The target is a polyketide synthase subunit from Burkholderia gladioli, and the sequence shown may be only one domain of it.

Target sequence, numbered from 1 along the chain: MMQTTLAAVQPDTEKALEIQNWMIAYLVKQSGIDYAEINLDKEFIDYGFDSAAALRMVGDLEDYLERKLSPSLPYEYPTVAQLSRALAVGR

Starting nanobody, also numbered from 1 along the chain rather than by an antibody scheme: DVQLVESGGGLVNPGGSLRLSCAASGRTSIILTIGWFRQAPGKEREFVVAILGDVPLTDAVSLEGRFTISRDNAKNTVYLQINSLRPEDTAVYYCASVLNLVNGRRIDPSQVNYWGQGTLVTVSS

Structure prediction before any mutation:
């Protein structure tokens, strides 16, 4: 009978990594970016995202997270690392 | 409770094929990313390939396209199809859960959250 304690797994950290991984899969699948080219600190604009692509990603994030999101989020948090962490804490 | 159970290893002739299976159980967020690693005699454990949800994370580690990863979501099972086997593919193959995908290159063993027990693939010479 083995149990993982709360101290061994941080809920907010795990949630942020879960959202981060969803976004990595999104970039690979939807934008055709090779996994080797993914950089968590690279801005969405540097992947070639325009306003339409950013808005589409927000809509797909709303579907994944099952909650409403501000369309300004990718501009406030313009990287996978920043946006995933913001979303994990309720933005 | 996270468990990863590999199966499908065995002895094969050069040029043969094997399909390895990784039966995964645990929280969805923990088993979303499953990778395969291998360790040949006298070598360090090395990354082979991974899948994130239903998206293969392909790169140079697919070894000339001979290794293909796939997932059966209904069974929570990830497969590694190994074709055109060579003696240098002889290794213990490990299934792994990888939560922290830092800067999307080769996945280092230190990123692995949970390891399976391994399944031995032996390619006769």
């Amino acid at each position: 009978m083995m149990q993982t304690t709360l101290a061994a797994v941080q809920p907010d950290t795990e949630k942020a990594l879960e959202i981060q991984n969803w976004m990595i899969a999104y970039l690979v699948k939807q934008s055709g970016i090779d996994y080797a080219e993914i950089n968590l600190d690279k801005e969405f604009i540097d992947y070639g995202f325009d306003s339409a692509a950013a808005l589409r990603m927000v809509g797909d994030l709303e579907d994944y997270l099952e909650r409403k999101l501000s369309p300004s989020l990718p501009y406030e948090y313009p990287t996978v690392a920043q946006l995933s962490r913001a979303l994990a804490v309720g933005r | 409770d996270v468990q990863l159970v590999e199966s499908g290893g065995g002895l094969v002739n050069p040029g043969g094929s094997l399909r390895l299976s990784c039966a995964a159980s645990g929280r969805t967020s923990i088993i979303l990313t499953i990778g395969w690693f291998r360790q040949a005699p006298g070598k360090e454990r090395e990354f082979v390939v991974a899948i994130l949800g239903d998206v293969p994370l392909t790169d140079a580690v697919s070894l000339e396209g001979r290794f293909t990863i796939s997932r059966d979501n209904a069974k929570n099972t990830v497969y590694l199809q190994i074709n055109s086997l060579r003696p240098e593919d002889t290794a213990v193959y490990y299934c792994a859960s990888v939560l922290n995908l830092v800067n999307g290159r080769r996945i280092d063993p230190s990123q692995v959250n949970y390891w399976g027990q391994g399944t031995l693939v032996t390619v006769s010479s």

Structures and outcomes alike are computed, not measured: each effect on binding reflects how favorably a structure prediction model rated the modelled interface.

## Trial 1: L101Y

The template is the starting nanobody. Its Leu101 sits in CDR3, the longest of the binding loops. What happens when this compact, greasy side chain becomes a larger aromatic one carrying a hydroxyl group?

Result: L101Y is predicted to bind worse, so the template stays as it is. In the template, the binder's Leu101 rests against the target's Asn21 and Ile24. With Tyr101, the model no longer places the binder with confidence, so no new contacts can be read. A likely reason is size: tyrosine may be too bulky for the space leucine fills.

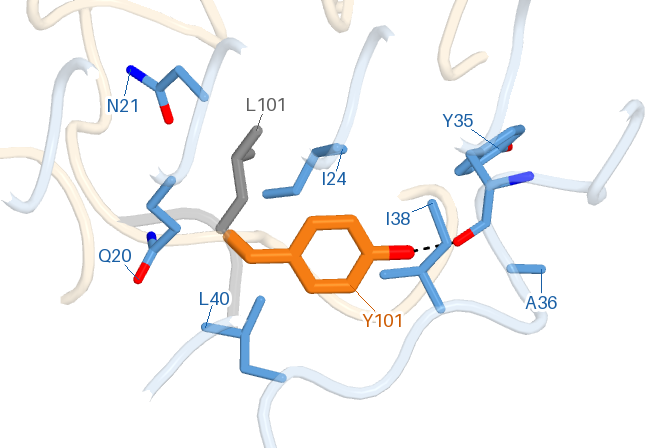
Close-up of L101Y, with the old side chain in gray, the new one in orange and target residues, including Asn21, Ile24 and Leu40, in blue. Throughout, dashed lines are the polar contacts of just the one model drawn; the text follows the consensus of the predictions, so the two can differ.

## Trial 2: L101N

The same CDR3 position is edited again, this time to a side chain close to leucine in size but polar. Does Asn101 serve as well as Leu101?

Result: a large predicted loss, and the edit is dropped. The binder's Leu101 had its nonpolar contact with Ile24 of the target, beside Asn21. The Asn101 variant has no reliably predicted placement. Since the two side chains are similar in size, the loss of greasy character is the probable cause.

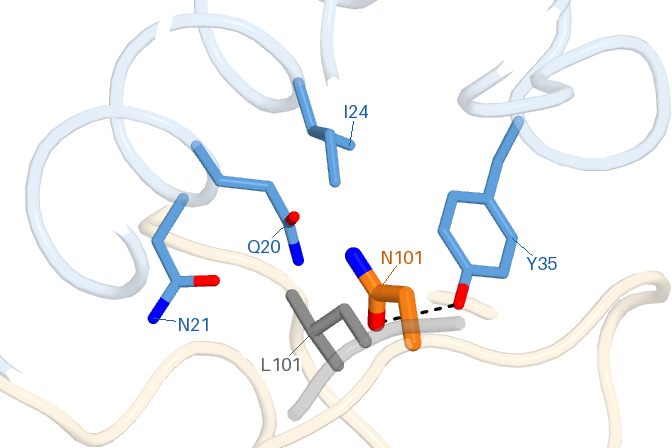
Close-up of L101N, with the target's Gln20, Asn21, Ile24 and Tyr35 drawn.

## Trial 3: I30F + L52Y + T58R + N103H

Four edits now arrive together: one in CDR1 (Ile30), two in CDR2 (Leu52 and Thr58) and one in CDR3 (Asn103). Three bring in aromatic rings and one a positive charge. Can the template absorb them all?

Result: the set is predicted to be highly damaging, and the template is unchanged. Before the edits, the binder's Leu52 lies against Asn21, Ile24 and Ala25 of the target, and the side chain of Asn103 hydrogen-bonds to the backbone of the target's Leu40. Ile30 and Thr58 make only slight contact, with Glu14 and Tyr35. Afterward the binding pose is uncertain. The edits at Leu52 and Asn103 put the most contact at risk, but nothing here separates the four.

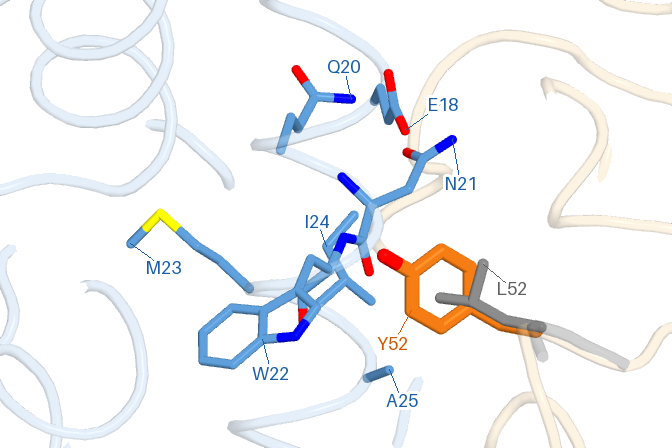
Close-up of L52Y laid onto the earlier design's pose, near the target's Asn21, Ile24 and Ala25.

## Trial 4: I30P + L52E + L101S + Y114R

This set places a rigid proline in CDR1, a negative charge in CDR2, and a small polar serine and a positive charge in CDR3. How does the template respond?

Result: the combination is expected to reduce affinity greatly, and it is not kept. The binder's Leu52 and Leu101 both lean on the target's Asn21 and Ile24, and Leu52 also reaches Ala25. Both leucines are replaced by polar residues, which probably suits this partly greasy patch poorly. Ile30 and Tyr114 had only marginal contacts, with Glu14 and Thr4. The variant's placement is not trustworthy, and the blame cannot be divided.

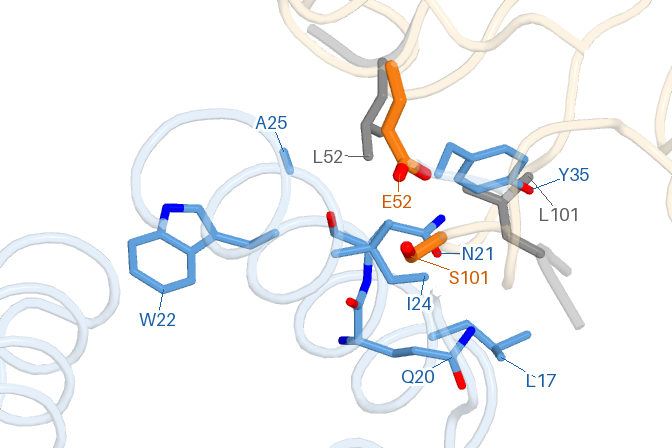
Close-up of L101S and L52E laid onto the earlier design's pose, with target residues including Asn21, Ile24 and Ala25.

## Trial 5: N100Y + N103L + G104L + R105V

All four edits fall in CDR3, and together they make the loop greasier and bulkier. Is that an advantage?

Result: no; this variant is predicted to bind much more weakly, and the template stands. The binder's Asn100 had rested against Leu17 of the target, and the side chain of Asn103 had bonded to the backbone of Leu40. Gly104 and Arg105 had only light contact around Tyr35 and Ala36. The new loop gives no dependable pose. One plausible factor is that Leu103 cannot make the hydrogen bond that asparagine made, though the other three edits may matter as much.

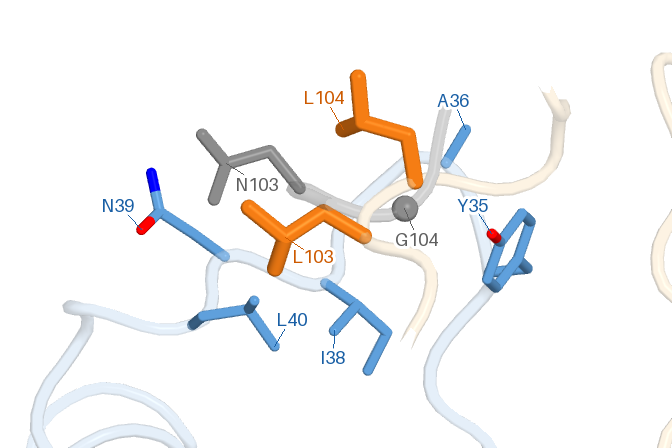
Close-up of N103L and G104L laid onto the earlier design's pose, near the target's Tyr35, Asn39 and Leu40.

## Trial 6: I30A + L101A + N103R + Y114V

Here three side chains shrink, at Ile30 in CDR1 and at Leu101 and Tyr114 in CDR3, while Asn103 becomes a long, charged arginine. What is the balance?

Result: a large predicted loss, with nothing carried forward. Ala101 offers less nonpolar surface than the leucine that met the target's Asn21 and Ile24, which may contribute. Asn103's hydrogen bond to the backbone of the target's Leu40 is also at stake. The other two positions touched the target only lightly. As the model finds no settled pose, the share of each edit stays unknown.

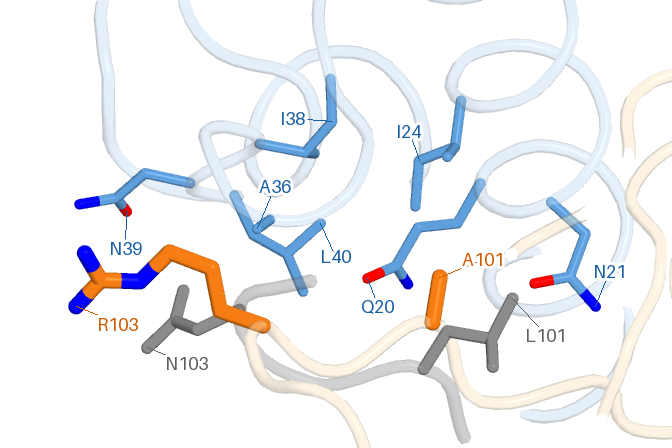
Close-up of L101A and N103R, with target residues including Asn21, Ile24, Asn39 and Leu40.

## Trial 7: S29T + L57I + L101A + Y114W

Two of these edits are conservative: S29T in CDR1 and L57I in CDR2. The others, both in CDR3, shrink Leu101 and enlarge Tyr114. Do the gentle changes keep the variant afloat?

Result: they do not; the variant is predicted to bind far worse than the template, which remains in place. The binder's Ser29 had sat against Glu18 of the target, Leu57 against Tyr35, and Leu101 against Asn21 and Ile24. None of these contacts can be confirmed in the variant. L101A removes the most greasy surface and is a reasonable suspect, but only a suspect.

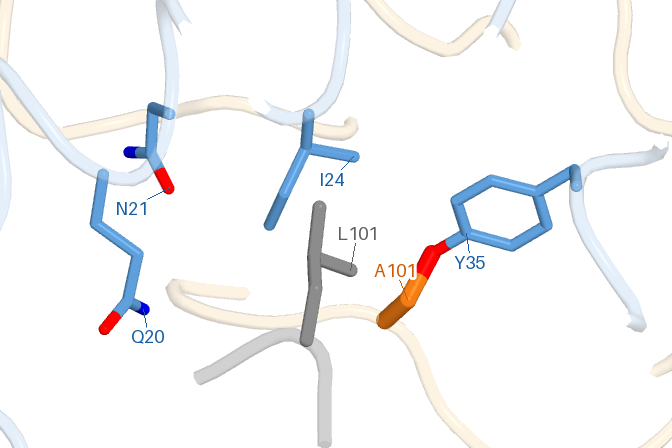
Close-up of L101A, with the target's Gln20, Asn21, Ile24 and Tyr35 drawn.

## Trial 8: L52P + D54E + G104A + R105S

CDR2 receives a proline at position 52 and a slightly longer acid at 54. CDR3 gains a methyl group at 104 and loses a positive charge at 105. Which way does this go?

Result: the set is predicted to be severely damaging, and the template does not change. The binder's Leu52 had covered the target's Asn21, Ile24 and Ala25, while Asp54 formed a salt bridge with Lys29. Glu54 keeps the negative charge, so L52P, which replaces leucine with a smaller, rigid residue, looks the likelier problem. The variant's pose is too uncertain to test that idea.

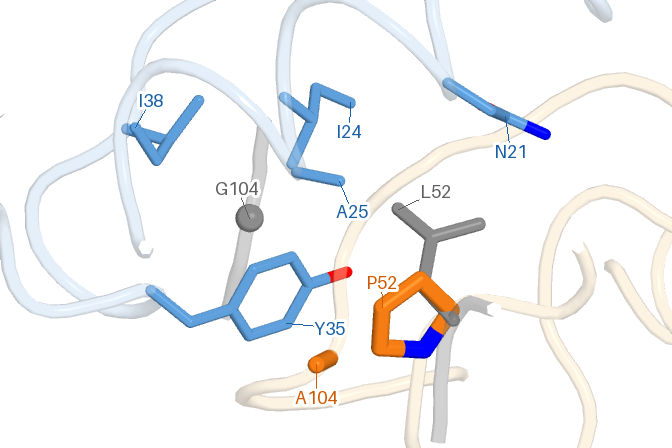
Close-up of L52P and G104A laid onto the earlier design's pose, with target residues including Asn21, Ile24, Ala25 and Tyr35.

## Trial 9: S29N + L101S + G104K + Y114W

One CDR1 edit joins three in CDR3. Serine replaces Leu101, lysine replaces the tiny Gly104, and the ring at 114 grows. Does the template gain or lose?

Result: this variant is predicted to bind worse, and the template is retained. Again Leu101, which met the target's Asn21 and Ile24, gives way to something small and polar, a probable handicap. Ser29's contact with the target's Glu18 is also put at risk, while Gly104 and Tyr114 had little to lose. No firm pose emerges, so the cause stays shared.

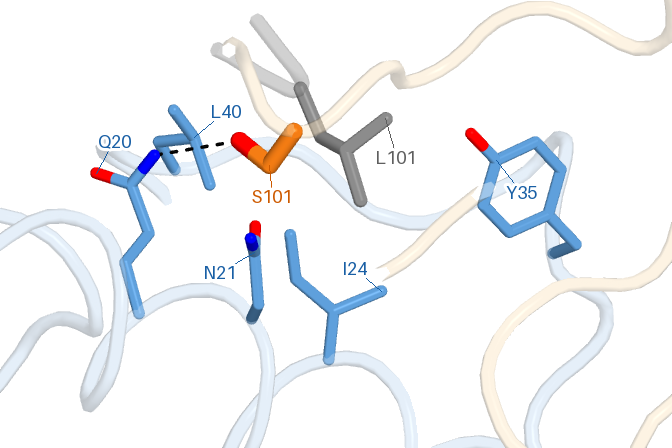
Close-up of L101S, with target residues including Asn21, Ile24, Tyr35 and Leu40.

## Trial 10: G104A

Now Gly104 in CDR3 is edited alone, gaining a single methyl group. Can so small a change matter?

Result: a predicted gain, and G104A enters the template. The contacts do not explain it. Ala104 only skims the target's Tyr35 and Ala36, where Gly104 skimmed Tyr35. The whole pose shifts, and some contacts disappear: the binder's Leu99 leaves Leu17 of the target, and Asn103 loses its hydrogen bond to the backbone of Leu40.

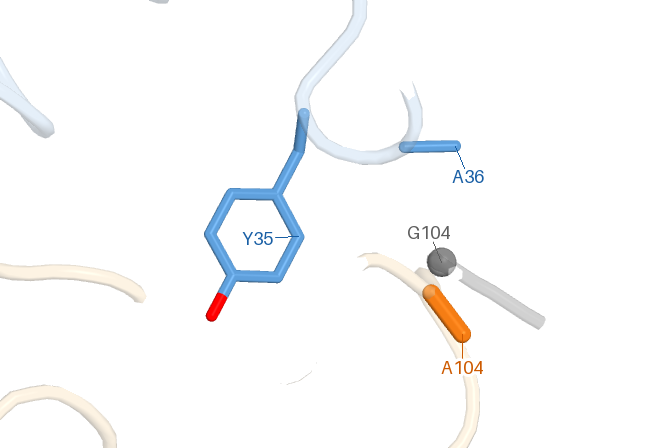
Close-up of G104A, with the old binder laid onto the new pose and the target's Tyr35 and Ala36 drawn.

## Trial 11: T33A + D54E + N100R + Q111S

The template now carries Ala104. Four edits are added: a trimmed side chain in CDR1, a longer acid in CDR2, and an arginine and a serine in CDR3. Do they help it?

Result: the set is predicted to be advantageous, and all four edits are carried forward. The binder's Glu54 keeps the salt bridge with the target's Lys29 and also lies against it, perhaps because glutamate is longer than aspartate. Arg100 reaches Leu17, which Asn100 in this template did not steadily touch. Position 33 loses a faint contact with Tyr35, and position 111 has no steady contact before or after. The pose shifts too: Val102 gains a backbone hydrogen bond to Tyr35, while Ser29 loses one to Glu14. The gain belongs to the group.

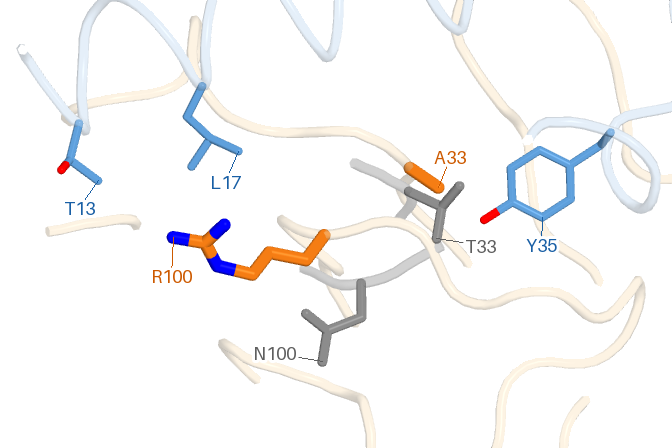
Close-up of N100R and T33A, with the target's Thr13, Leu17 and Tyr35 drawn.

## Trial 12: L32H

Leu32 lies in CDR1. What does the updated template make of a polar histidine ring in its place?

Result: L32H is predicted to bind far more weakly and is rejected. The binder's Leu32 had rested against Asn21 and Ile24 of the target; His32 keeps no steady contact, plausibly because it is more polar. The pose moves, and Glu54 no longer lies against Lys29. A backbone hydrogen bond to Asn21 passes from the binder's Ile30 to Ile31.

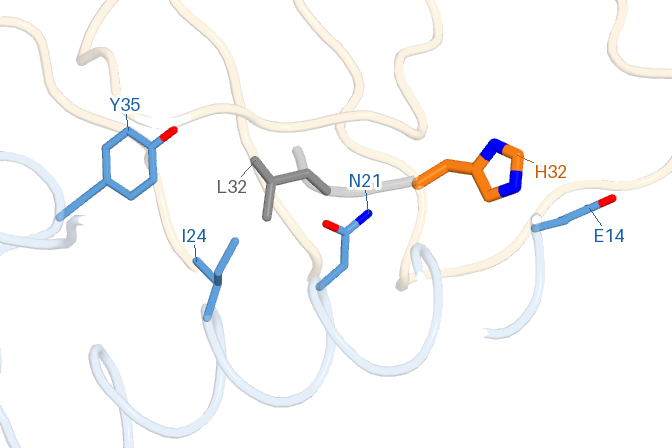
Close-up of L32H, with the target's Glu14, Asn21, Ile24 and Tyr35 drawn.

## Trial 13: V102Y

Val102 is a small, branched residue in CDR3. Is there room for tyrosine?

Result: apparently not, since the edit brings a large predicted loss and the template is kept. Val102's backbone hydrogen bond to the target's Tyr35 vanishes. So do Leu99's backbone bond to Asn21 and Leu101's contacts with Ile24 and Ile38. The binder's Ala104 now meets Ala36, a small return. The bulk of tyrosine may disturb the loop around it.

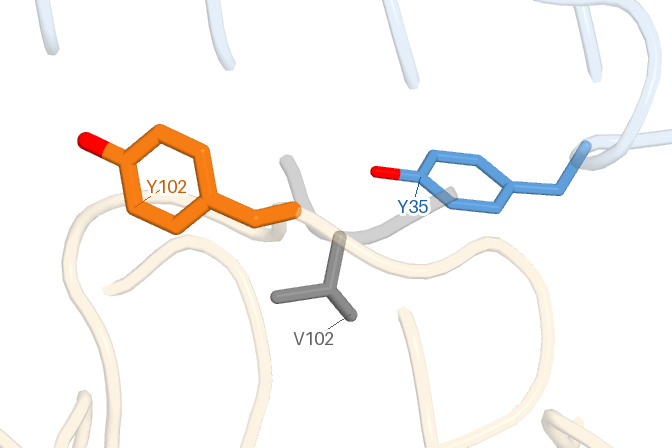
Close-up of V102Y, with the target's Tyr35 drawn.

## Trial 14: L52F

Position 52 in CDR2 is now edited alone, from leucine to phenylalanine. Is any greasy side chain good enough here?

Result: L52F is predicted to be strongly damaging, and Leu52 stays. In the current template it touches the target's Ile24, Ala25, Val28 and Tyr35. Phe52 is greasy too, so the larger, flat ring is probably a poor fit. The model offers no clear pose to confirm this.

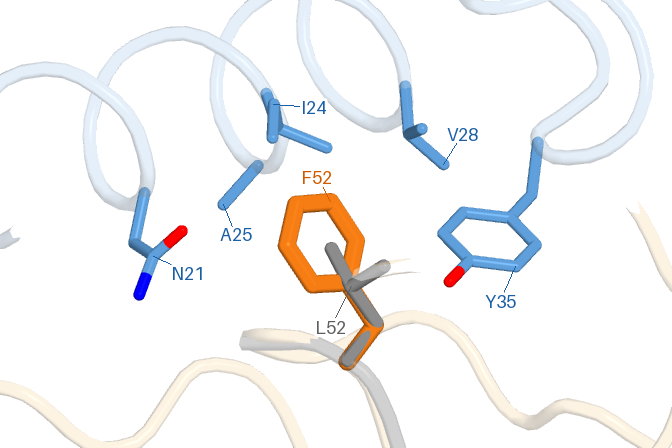
Close-up of L52F laid onto the earlier design's pose, with the target's Asn21, Ile24, Ala25, Val28 and Tyr35 drawn.

## Trial 15: A104G

This edit returns position 104 to glycine, while the four edits from trial 11 remain. Does undoing an earlier step cost anything?

Result: on the contrary, A104G is expected to enhance affinity and joins the template. Gly104 itself only grazes the target's Ala36 and Ile38. Its neighbor Asn103 now lies against Asn39 and hydrogen-bonds both to that residue and to the backbone of Leu40. In exchange, Val102's backbone bond to Tyr35 and Arg105's salt bridge with Asp34 are lost. Glycine's small size may let the loop settle differently once its surroundings have changed.

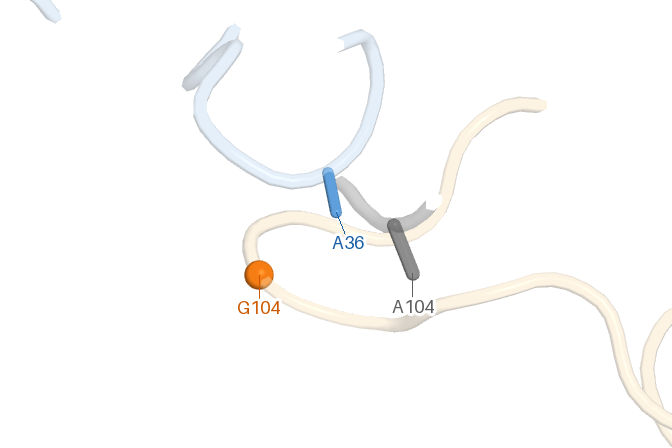
Close-up of A104G, with the old binder laid onto the new pose and the target's Ala36 drawn.

## Trial 16: L52A

Phenylalanine has been tried alone at position 52. How does the much smaller alanine do?

Result: badly, with a large predicted loss, so Leu52 is kept. Alanine is nonpolar but short, and probably cannot fill the space leucine occupies against the target's Ile24, Ala25, Val28 and Tyr35. The predicted pose loses its certainty once more.

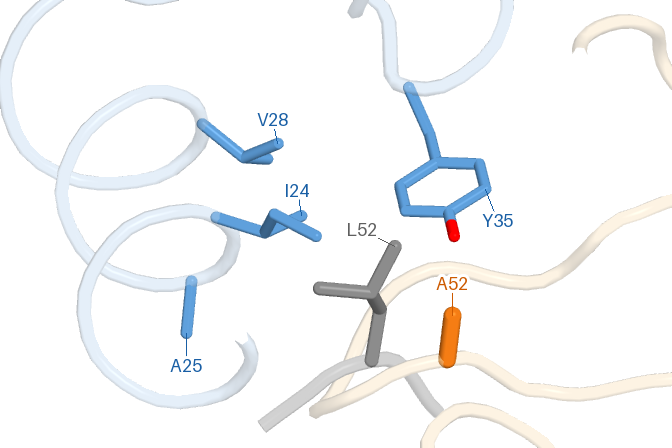
Close-up of L52A, with the target's Ile24, Ala25, Val28 and Tyr35 drawn.

## Trial 17: R100Y

Arg100 entered CDR3 in trial 11. Does its positive charge matter, or will an uncharged aromatic side chain do?

Result: R100Y is predicted to be tolerated, binding about as well as the template, which keeps Arg100. Both side chains lie against Leu17 of the target, and Tyr100 also reaches Gln10. Each is large enough to cover Leu17, which may be why the swap is nearly neutral.

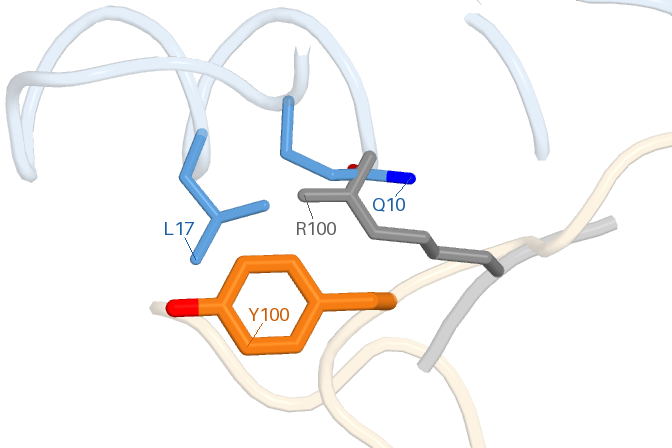
Close-up of R100Y, with the target's Gln10 and Leu17 drawn.

## Trial 18: N103G

Asn103 in CDR3 is replaced by glycine, which has no side chain to offer. Can the rest of the loop compensate?

Result: not fully; N103G is predicted to bind worse, and Asn103 stays. The contacts with the target's Asn39 and the hydrogen bond to the backbone of Leu40 go, as expected without a polar side chain. The binder's Ile107 also leaves Tyr35. Val102's backbone bond to Tyr35 and Arg105's salt bridge with Asp34 return, yet the overall prediction still falls.

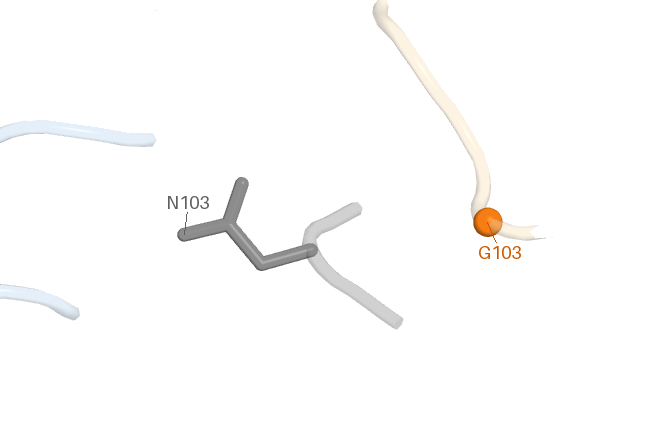
Close-up of N103G, with the old binder laid onto the new pose and no target residue close enough to be drawn.

## The final design

The best design overall is the template left by trial 15. Because position 104 is glycine again, it differs from the start only by T33A + D54E + N100R + Q111S, and it is predicted to bind far better.

Final nanobody sequence: DVQLVESGGGLVNPGGSLRLSCAASGRTSIILAIGWFRQAPGKEREFVVAILGEVPLTDAVSLEGRFTISRDNAKNTVYLQINSLRPEDTAVYYCASVLRLVNGRRIDPSSVNYWGQGTLVTVSS

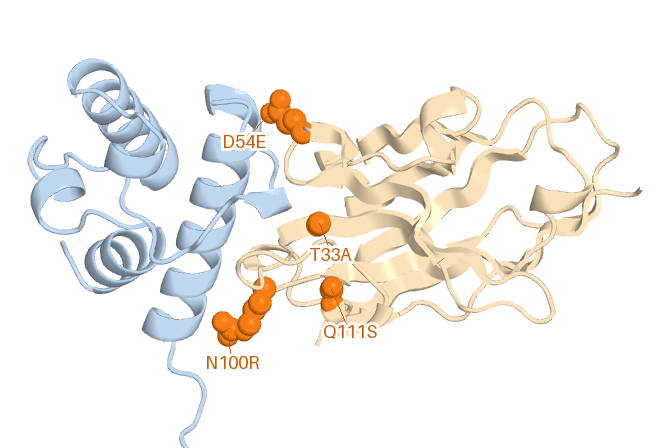
The whole final complex, with the target in pale blue, the binder in pale orange and the side chains that differ from the start as orange spheres.

## What this target wants from a binder

The predictions favor a greasy center with polar and charged contacts around it. Leucines at binder positions 32, 52 and 101 cover the target's Ile24 and its neighbors. Position 52 is the most demanding: phenylalanine and alanine each fail alone, and tyrosine, glutamate and proline fail within sets. At 101, tyrosine and asparagine lose alone, while serine and alanine appear only in losing sets. At 32, only histidine was tried, and it loses heavily.

Around this center, an acid at position 54 suits the target's Lys29. Glutamate is in the final design, but its benefit over aspartate was never isolated. Arg27 with Glu14, and Arg106 with Asp34, form salt bridges in the final model; neither arginine was tested. Position 103 favors asparagine, whose side chain bonds to Asn39 and the backbone of Leu40. Position 100 is more forgiving, as arginine and tyrosine cover Leu17 about equally well.

What to avoid, on these predictions, is a polar or poorly sized side chain in place of the central leucines, tyrosine at 102, and the loss of Asn103's side chain. Position 104 carries a caution: alanine helps in one setting and glycine in another, so a small edit is worth testing again after its surroundings change.